Mutational analysis of a nanobody designed against HisH

The target is the bacterial imidazole glycerol phosphate synthase subunit HisH.

Target sequence: MSSDKKALTAVLDYGMGNLFSVSKALEVSGHAVTMVSSGAPPEEATHLVLPGVGAFAQGMENLVERGFDRVILDWISSGRPFLGICLGMQLLFDESFEFGHYRGLGVFEGSVVGFDPMKGKVPHMGWNQIEKKREVEILKGLPDQFDAYFVHSFHVVAKKEPDIAGITDYQGKFTSIVASGPVFGVQFHPEKSQSAGLAILESFAKCQKGEK

Starting nanobody, numbered sequentially rather than by an antibody scheme: QVQLVESGGALVQPGGSLRLSCAASGFTGRILIMRWYRQAPGKEREWVAAIRIKSGRATYEDSVKGRFTISRDDARNTVYLQMNSLKPEDTAVYYCAAFTPVPDVRTGIHLFLDHWGQGTQVTVSS

Predicted structure:
């Protein structure tokens, strides 16, 4: 039963960025995609994706205004597969210090902080290497080190070591992948990271309720 | 301390109307968005409507559009939910929730996305 199901993947559109590339990448990676602009995803949805780019505070406001904050928390508590991408990963954390002090969804313990412009370019933009810190479902089949495409001025600081699945070096080591059971977050853009990015989305399609 | 107090719940006949109120007090930061949720017996809380306090812009869940109106009282830190054309499916405990974008240092950073009231019961039956 579970291995035979095609992923029916809801993508939350909360007005933060253009979601066309994310949708196309998911489709070619084995997902049937449905876009959700407010309220709950379809009852038959098996996977949930929170994408996005832009400011943390605006992202949280847009989620709240569309009822998505409760939807995400209920989805995660049900044990169904979830993936946050870029801003969507950051919103999963307790708080952000992006241009102020703002609360997040609180799925992962930790904070979002800025890169230091006195230590190098901001934003961190371009290809950079991820070092796997542990094997998790979405990283199956990838080498211990692989490249992905980044564009961000802020990054998470995960408080719990077991939540860290991948790290990247830019002004020091930072967390580029988080995982807890079927809940994942990636700071890079898998839809722009060629074969490694598509492999991650393909492995996400194979994740099932209540696993890893 | 932070309080949200819902009122106005009642027993009404199908097709009837009710107005719920939510009064907010004790917030140290500015409330940005007030929301209504509801919870029917044996079900999860579901989002119903939201209003941006500063602009008055409102959003609604599809099943209540055209029947429910969320509004605010600029002077009183109070929001209302005007419910018209009520149906048995609207039977639930209605909760008000307030979103502040800055964490409340006294309650911790991670406690809740919203502060919640105790709820007010709406029952729609003949």
């Amino acid at each position: 039963m579970s291995s035979d199901k095609k992923a029916l993947t809801a993508v939350l559109d909360y007005g933060m960025g253009n979601l066309f590339s994310v949708s196309k990448a998911l489709e070619v990676s084995g997902h049937a995609v449905t876009m959700v602009s407010s309220g709950a995803p379809p009852e038959e949805a098996t996977h949930l994706v929170l994408p996005g780019v832009g400011a943390f505070a605006q992202g949280m406001e847009n989620l709240v205004e569309r009822g998505f904050d409760r939807v995400i928390l209920d989805w995660i508590s049900s044990g169904r597969p979830f993936l946050g991408i870029c801003l969507g990963m950051q919103l999963l954390f307790d708080e952000s210090f992006e241009f102020g002090h703002y609360r997040g969804l609180g799925v992962f313990e930790g904070s979002v902080v800025g890169f230091d412009p006195m230590k190098g370019k901001v934003p961190h933009m371009g290809w950079n290497q991820i070092e796997k810190k542990r094997e998790v479902e979405i990283l199956k089949g990838l080498p211990d080190q692989f490249d992905a495409y980044f564009v961000h001025s802020f990054h998470v600081v995960a408080k719990k070591e077991p939540d860290i699945a991948g790290i990247t070096d830019y002004q020091g080591k930072f967390t580029s992948i988080v995982a807890s059971g079927p809940v994942f977050g990636v700071q890079f853009h898998p839809e722009k990271s060629q074969s490694a990015g598509l492999a991650i989305l393909e492995s996400f399609a194979k994740c099932q309720k209540g696993e890893k | 301390q932070v309080q949200l107090v819902e009122s106005g719940g009642a027993l009404v006949q199908p097709g009837g109307s009710l107005r719920l109120s939510c009064a907010a007090s004790g917030f140290t930061g500015r409330i940005l968005i007030m929301r209504w949720y509801r919870q029917a017996p044996g079900k999860e809380r579901e989002w119903v409507a939201a209003i941006r306090i500063k602009s008055g812009r409102a959003t609604y869940e599809d099943s209540v559009k055209g029947r429910f109106t969320i509004s605010r009282d600029d002077a009183r830190n109070t929001v209302y939910l005007q419910m018209n054309s009520l149906k048995p499916e609207d039977t639930a405990v209605y909760y008000c929730a307030a979103f502040t974008p800055v964490p409340d240092v006294r309650t911790g950073i991670h406690l809740f996305l919203d502060h919640w009231g105790q709820g007010t019961q709406v029952t729609v039956s003949s």

Every structure and binding outcome described here is computed, not measured.

The first mutant, F112I in CDR3, is predicted to bind worse than the starting design, which serves as the template. The binder's Phe112 hydrogen-bonds to target Arg103 through its backbone, and the mutant has no reliable pose. Isoleucine has the same backbone atoms, so this contact does not explain the loss.

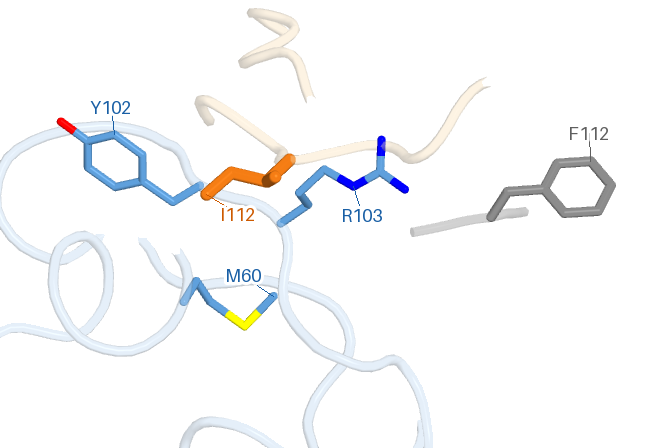
F112I overlaid on the template's pose, with the old side chain in gray, the new one in orange and target Met60, Tyr102 and Arg103 in blue. Only one of the repeated predictions is pictured each time, with dashes for its possible hydrogen bonds; only those that persist from model to model count as bonds in the text.

L111Y also ranks lower. Leu111 of CDR3 has no stable contact with the target, yet with tyrosine the nanobody cannot be placed confidently. The larger ring may be hard to accommodate.

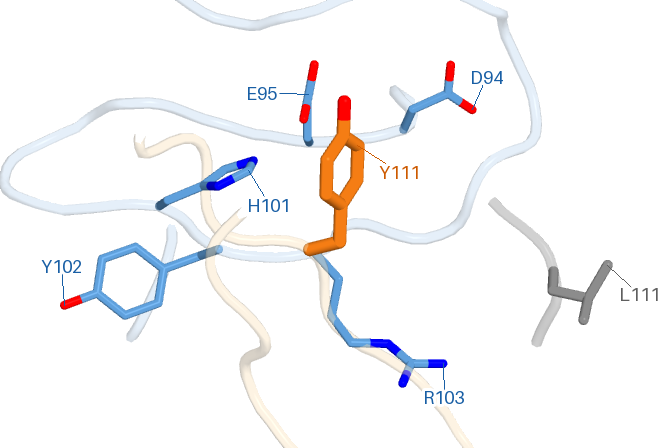
L111Y overlaid on the template's pose, near target Asp94, Glu95 and Arg103.

With I33Y, computed binding goes down. Ile33 in CDR1 rests against Val64 and Glu65 on a target helix, whereas the mutant finds no convincing pose. A compact aliphatic side chain probably fits this surface better.

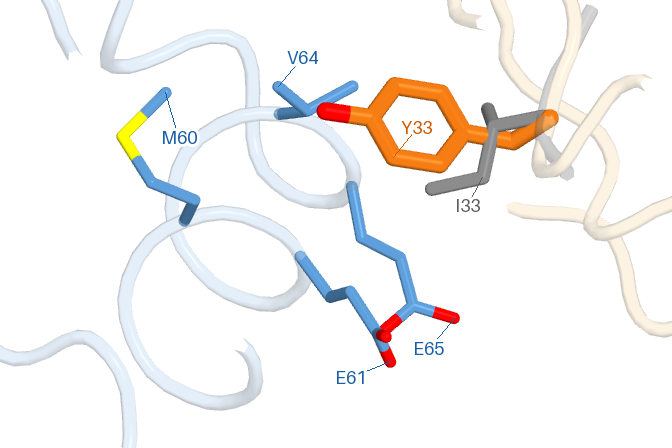
I33Y overlaid on the template's pose, beside target Glu61, Val64 and Glu65.

The predicted effect of P101M is negative. Pro101 in CDR3 shares a backbone-to-backbone hydrogen bond with target Arg103, and methionine leaves the binding mode uncertain. Proline's rigidity may hold the loop in shape for this pairing.

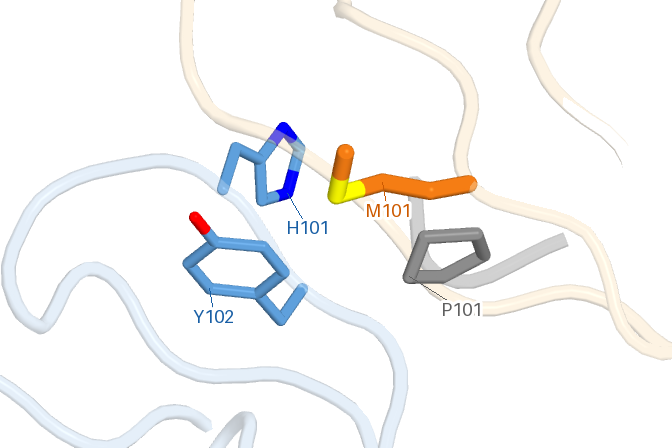
P101M overlaid on the template's pose, near target His101 and Tyr102.

H110A is predicted to bind worse. The binder's His110 hydrogen-bonds to target Asp94, which a methyl side chain cannot do. Losing that bond is a plausible cause, although the mutant gives no dependable pose to inspect.

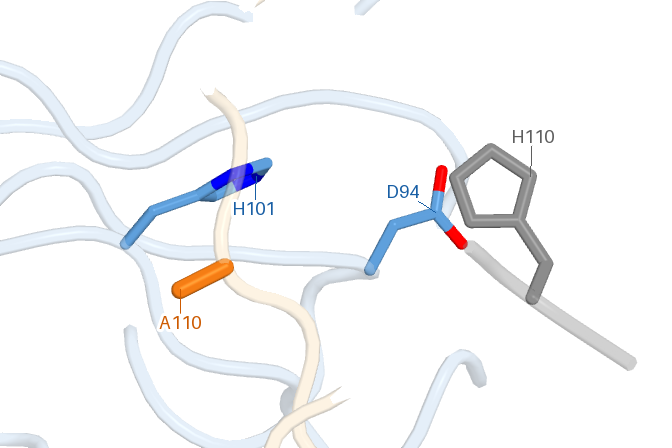
H110A overlaid on the template's pose, near target Asp94 and His101.

I33W ranks lower than the template, which is still the starting design. The packing of binder Ile33 against target Val64 and Glu65 again gives way to an uncertain pose. Together with the tyrosine result, this suggests that there is little room here for a large ring.

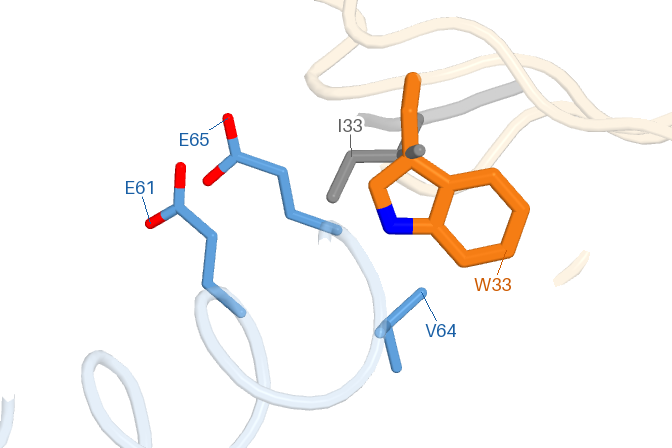
I33W beside target Glu61, Val64 and Glu65.

L32R is predicted to bind far better and becomes the template. Leu32 in CDR1 merely lies against target Glu61, while arginine keeps that packing and adds a salt bridge. Matching the acidic helix with a positive charge probably accounts for the gain, which comes even though binder Arg52 stops packing against target Glu65.

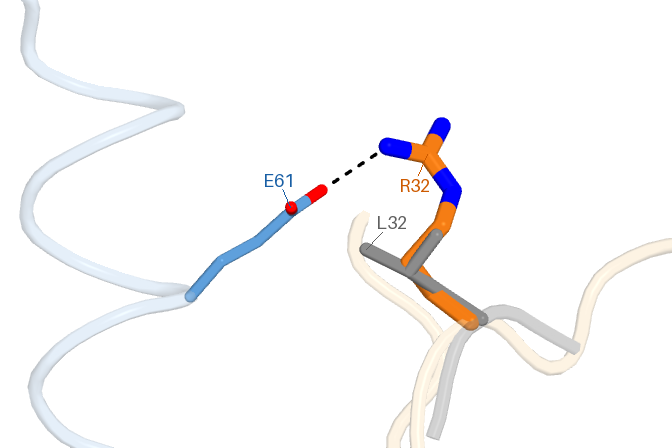
L32R beside target Glu61.

Computed binding falls sharply when A50N+T100I+P101Q is added to this template. Before the change, binder Ala50 sits against target Glu65, and the backbones of binder Thr100 and Pro101 hydrogen-bond to target Arg103. Afterwards no trustworthy pose emerges. The result agrees with the earlier cost of replacing Pro101, but the three effects cannot be separated.

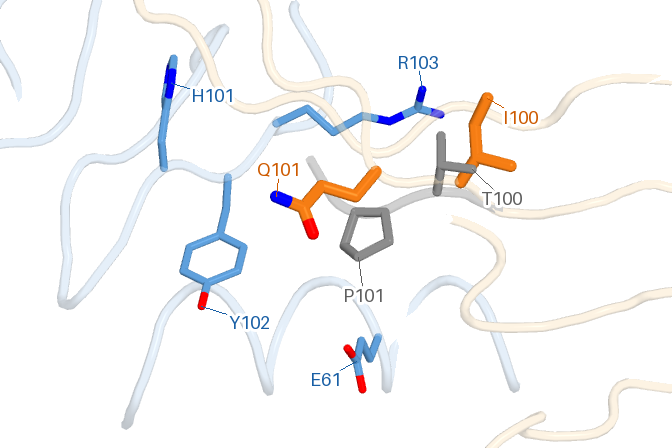
P101Q and T100I overlaid on the template's pose, near target Glu61, His101, Tyr102 and Arg103.

L111F ranks far lower. In the current template, binder Leu111 touches target Arg103. Phenylalanine keeps this contact and also reaches target Gly104, but the backbone hydrogen bond from binder Thr100 to Arg103 disappears. A ring here may disturb the neighboring loop, which would also fit the tyrosine result.

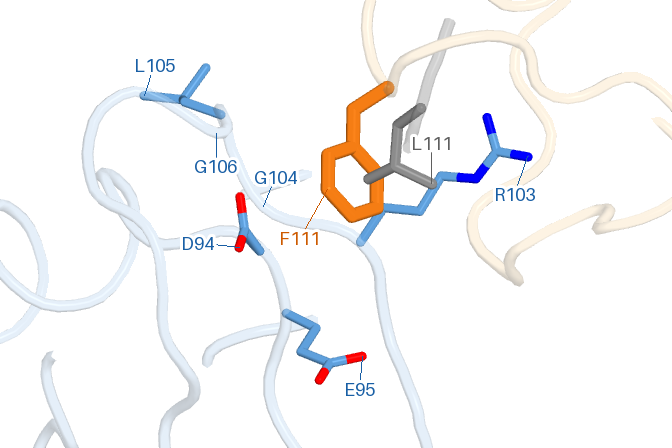
L111F near target Asp94, Arg103 and Gly104.

The predicted effect of F99Y+F112I+L113Y is positive, and all three mutations join Arg32 in the template. Binder Tyr99 retains the packing against target Met60 and Val64 and extends it to Glu61. Binder Ile112 makes a backbone hydrogen bond to target Arg103, which Phe112 only grazes in the preceding template. At position 113, leucine offers a backbone bond to Arg103 and contact with target Leu105, whereas tyrosine lies against target Met60, Asp69, Arg103 and Leu105 and hydrogen-bonds to Asp69.

A ring tipped with a hydroxyl seems well suited to this partly hydrophobic, partly charged patch, although no single mutation can be credited. F112I ranks lower on its own in the starting design, so its cost is either outweighed or absent in this setting.

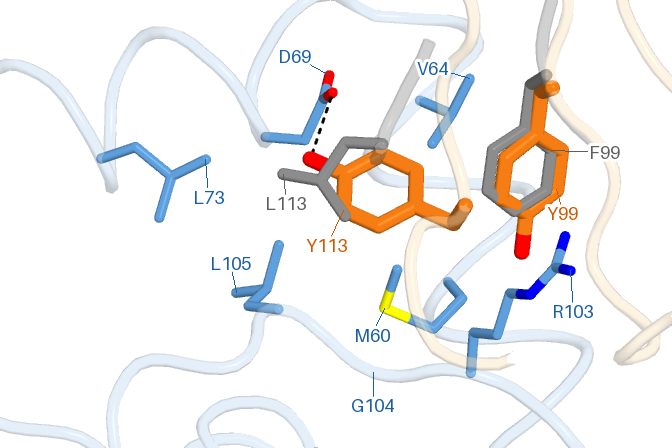
L113Y and F99Y among target Met60, Val64, Asp69, Arg103 and Leu105.

R52H+R57N+Y99L is predicted to bind far worse than the new template. In CDR2, Arg52 forms salt bridges with target Glu61 and Glu65 and hydrogen-bonds to Asn62, while binder Arg57 also pairs with Glu65. The mutant cannot be positioned reliably. Shorter, largely neutral side chains probably forfeit these attractions, though removing the ring of binder Tyr99 from the same helix may contribute.

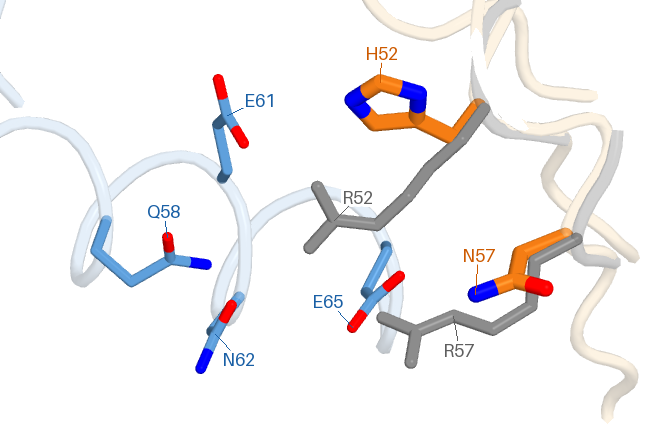
R52H and R57N overlaid on the template's pose, near target Glu61, Asn62 and Glu65.

With P103I, computed binding goes down. Like the binder's proline, isoleucine contacts target His101, Tyr102 and Arg103, and it even adds a backbone hydrogen bond to His101. However, binder His110 and Ile112 lose their backbone bonds to Arg103, and binder Leu111 leaves target Asp94. Proline probably helps organize the rest of CDR3.

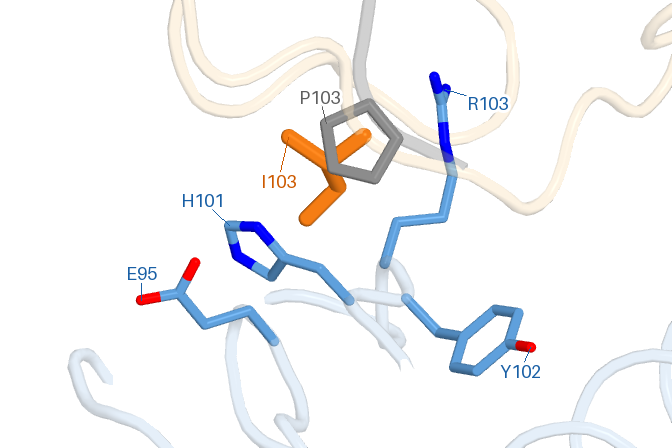
P103I beside target His101, Tyr102 and Arg103.

R35I has a strongly negative predicted effect. Binder Arg35 touches target Val64 and forms a salt bridge with Asp69, and isoleucine preserves only the packing. In CDR3, Thr100 and Ile112 also lose hydrogen bonds to target Arg103, and Leu111 parts from target Asp94. The salt bridge therefore appears to steady the wider interface.

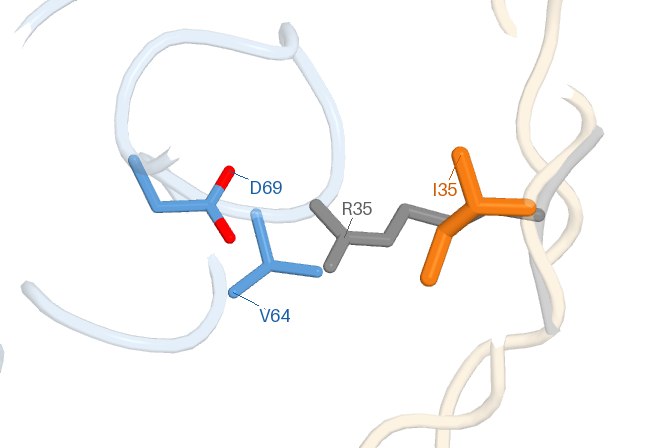
R35I near target Val64 and Asp69.

Y113A ranks far lower. Alanine keeps none of the binder tyrosine's contacts with target Met60, Asp69, Arg103 and Leu105. The backbone bonds from binder His110 and Ile112 to Arg103 also vanish, as does the contact of binder Leu111 with target Asp94. This suggests that Tyr113 anchors the whole stretch.

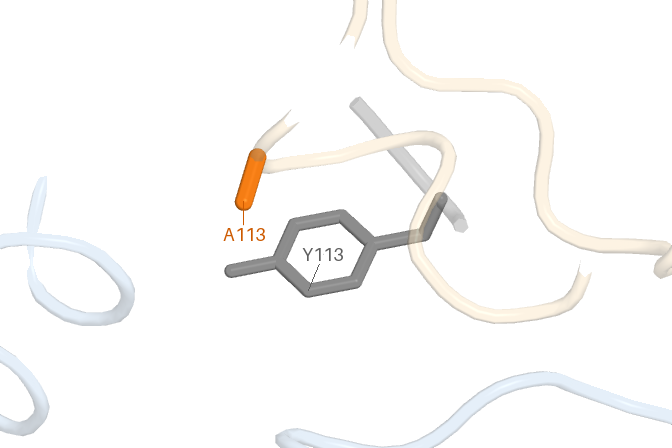
Y113A with the template overlaid on the new pose and no target residue close enough to draw.

Y113E is predicted to bind worse than the template. Glutamate makes no lasting contact in place of the tyrosine's packing and hydrogen bond. Binder Arg45 now meets target Arg70, but binder His110 and Leu111 lose their respective contacts with target Arg103 and Asp94. Repulsion from target Asp69 is possible, yet neutral alanine costs more, so the missing tyrosine is the simpler explanation.

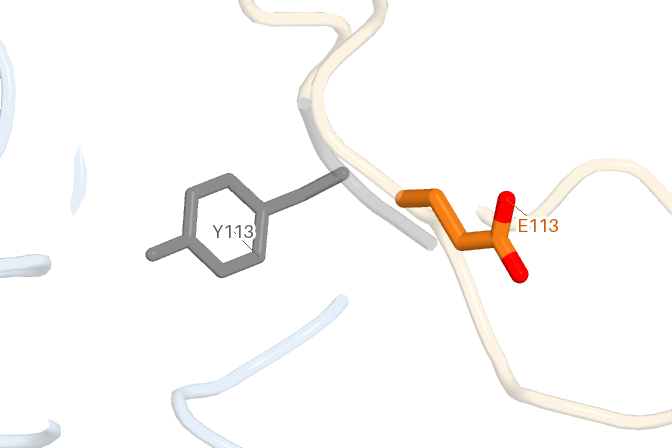
Y113E with the template overlaid on the new pose and no target residue within drawing range.

Computed binding also drops with Y113H. Histidine only brushes target Leu73, and the binder's His110, Leu111 and Ile112 lose the same contacts as in the alanine mutant. The smaller ring apparently cannot both fill the patch and reach target Asp69.

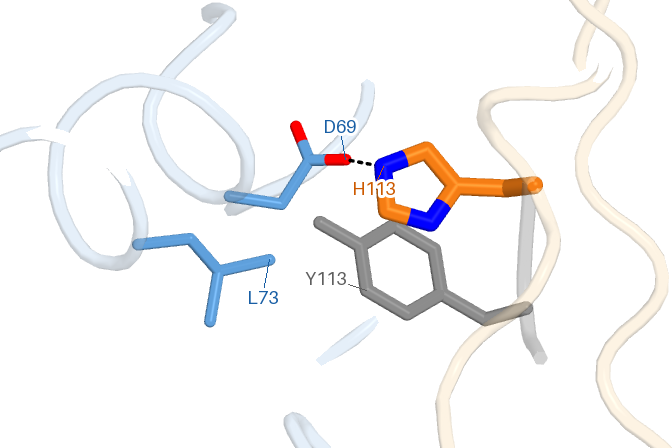
Y113H near target Asp69 and Leu73, with the template overlaid on the new pose.

R35P+R52K+Y99I ranks far lower. Binder Pro35 loses the arginine's hold on target Val64 and Asp69. Binder Lys52 pairs with target Glu61 but not with Glu65 or Asn62, and binder Ile99 touches only Val64. The pose shifts, and the binder's Ile33, Ala50 and Thr100 lose contacts too. Weaker charge pairing and reduced packing are both likely causes, but their shares are unknown.

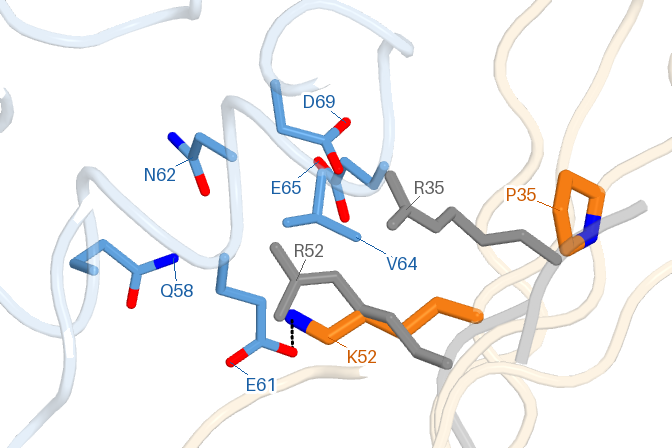
R52K and R35P near target Glu61, Asn62, Val64, Glu65 and Asp69.

The best design overall is L32R+F99Y+F112I+L113Y. It is predicted to bind far better than the starting nanobody, and its interface is modelled with confidence.

Final sequence: QVQLVESGGALVQPGGSLRLSCAASGFTGRIRIMRWYRQAPGKEREWVAAIRIKSGRATYEDSVKGRFTISRDDARNTVYLQMNSLKPEDTAVYYCAAYTPVPDVRTGIHLIYDHWGQGTQVTVSS

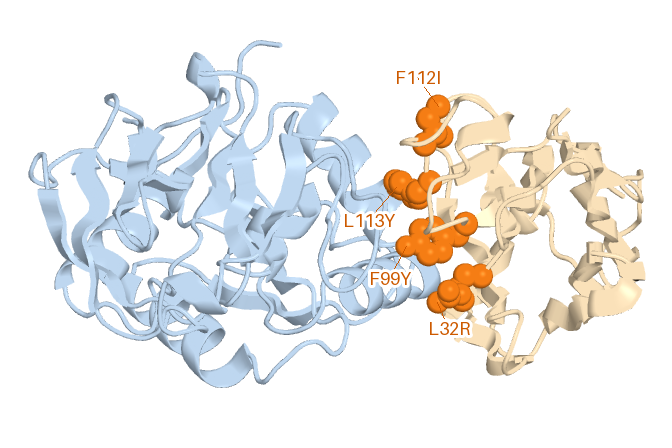
The final complex, with the target in pale blue, the binder in pale orange and the side chains that differ from the start as orange spheres.

Against this target, the predictions favor positive charge facing the acidic helical surface. Binder Arg32 pairs with target Glu61, Arg35 with Asp69, Arg52 with Glu61 and Glu65, and Arg57 with Glu65. Single mutations support arginine at 32 and 35, whereas the evidence for 52 and 57 comes only from combined changes. Beside these charges, the models favor a compact isoleucine at binder position 33 and a tyrosine at 113 that covers target Met60 and Leu105 while bonding to Asp69. Tyrosine also fits at 99, although its contribution is not isolated.

The target loop around Arg103 is held largely through the CDR3 backbone, and the predictions favor keeping the prolines at binder positions 101 and 103 that probably shape it. They disfavor large aromatic rings at 33 and 111, alanine at 110, removal of the interface arginines, and alanine, glutamate or histidine at 113. A new local contact is not expected to help if it costs the hydrogen bonds that tie CDR3 to target Arg103.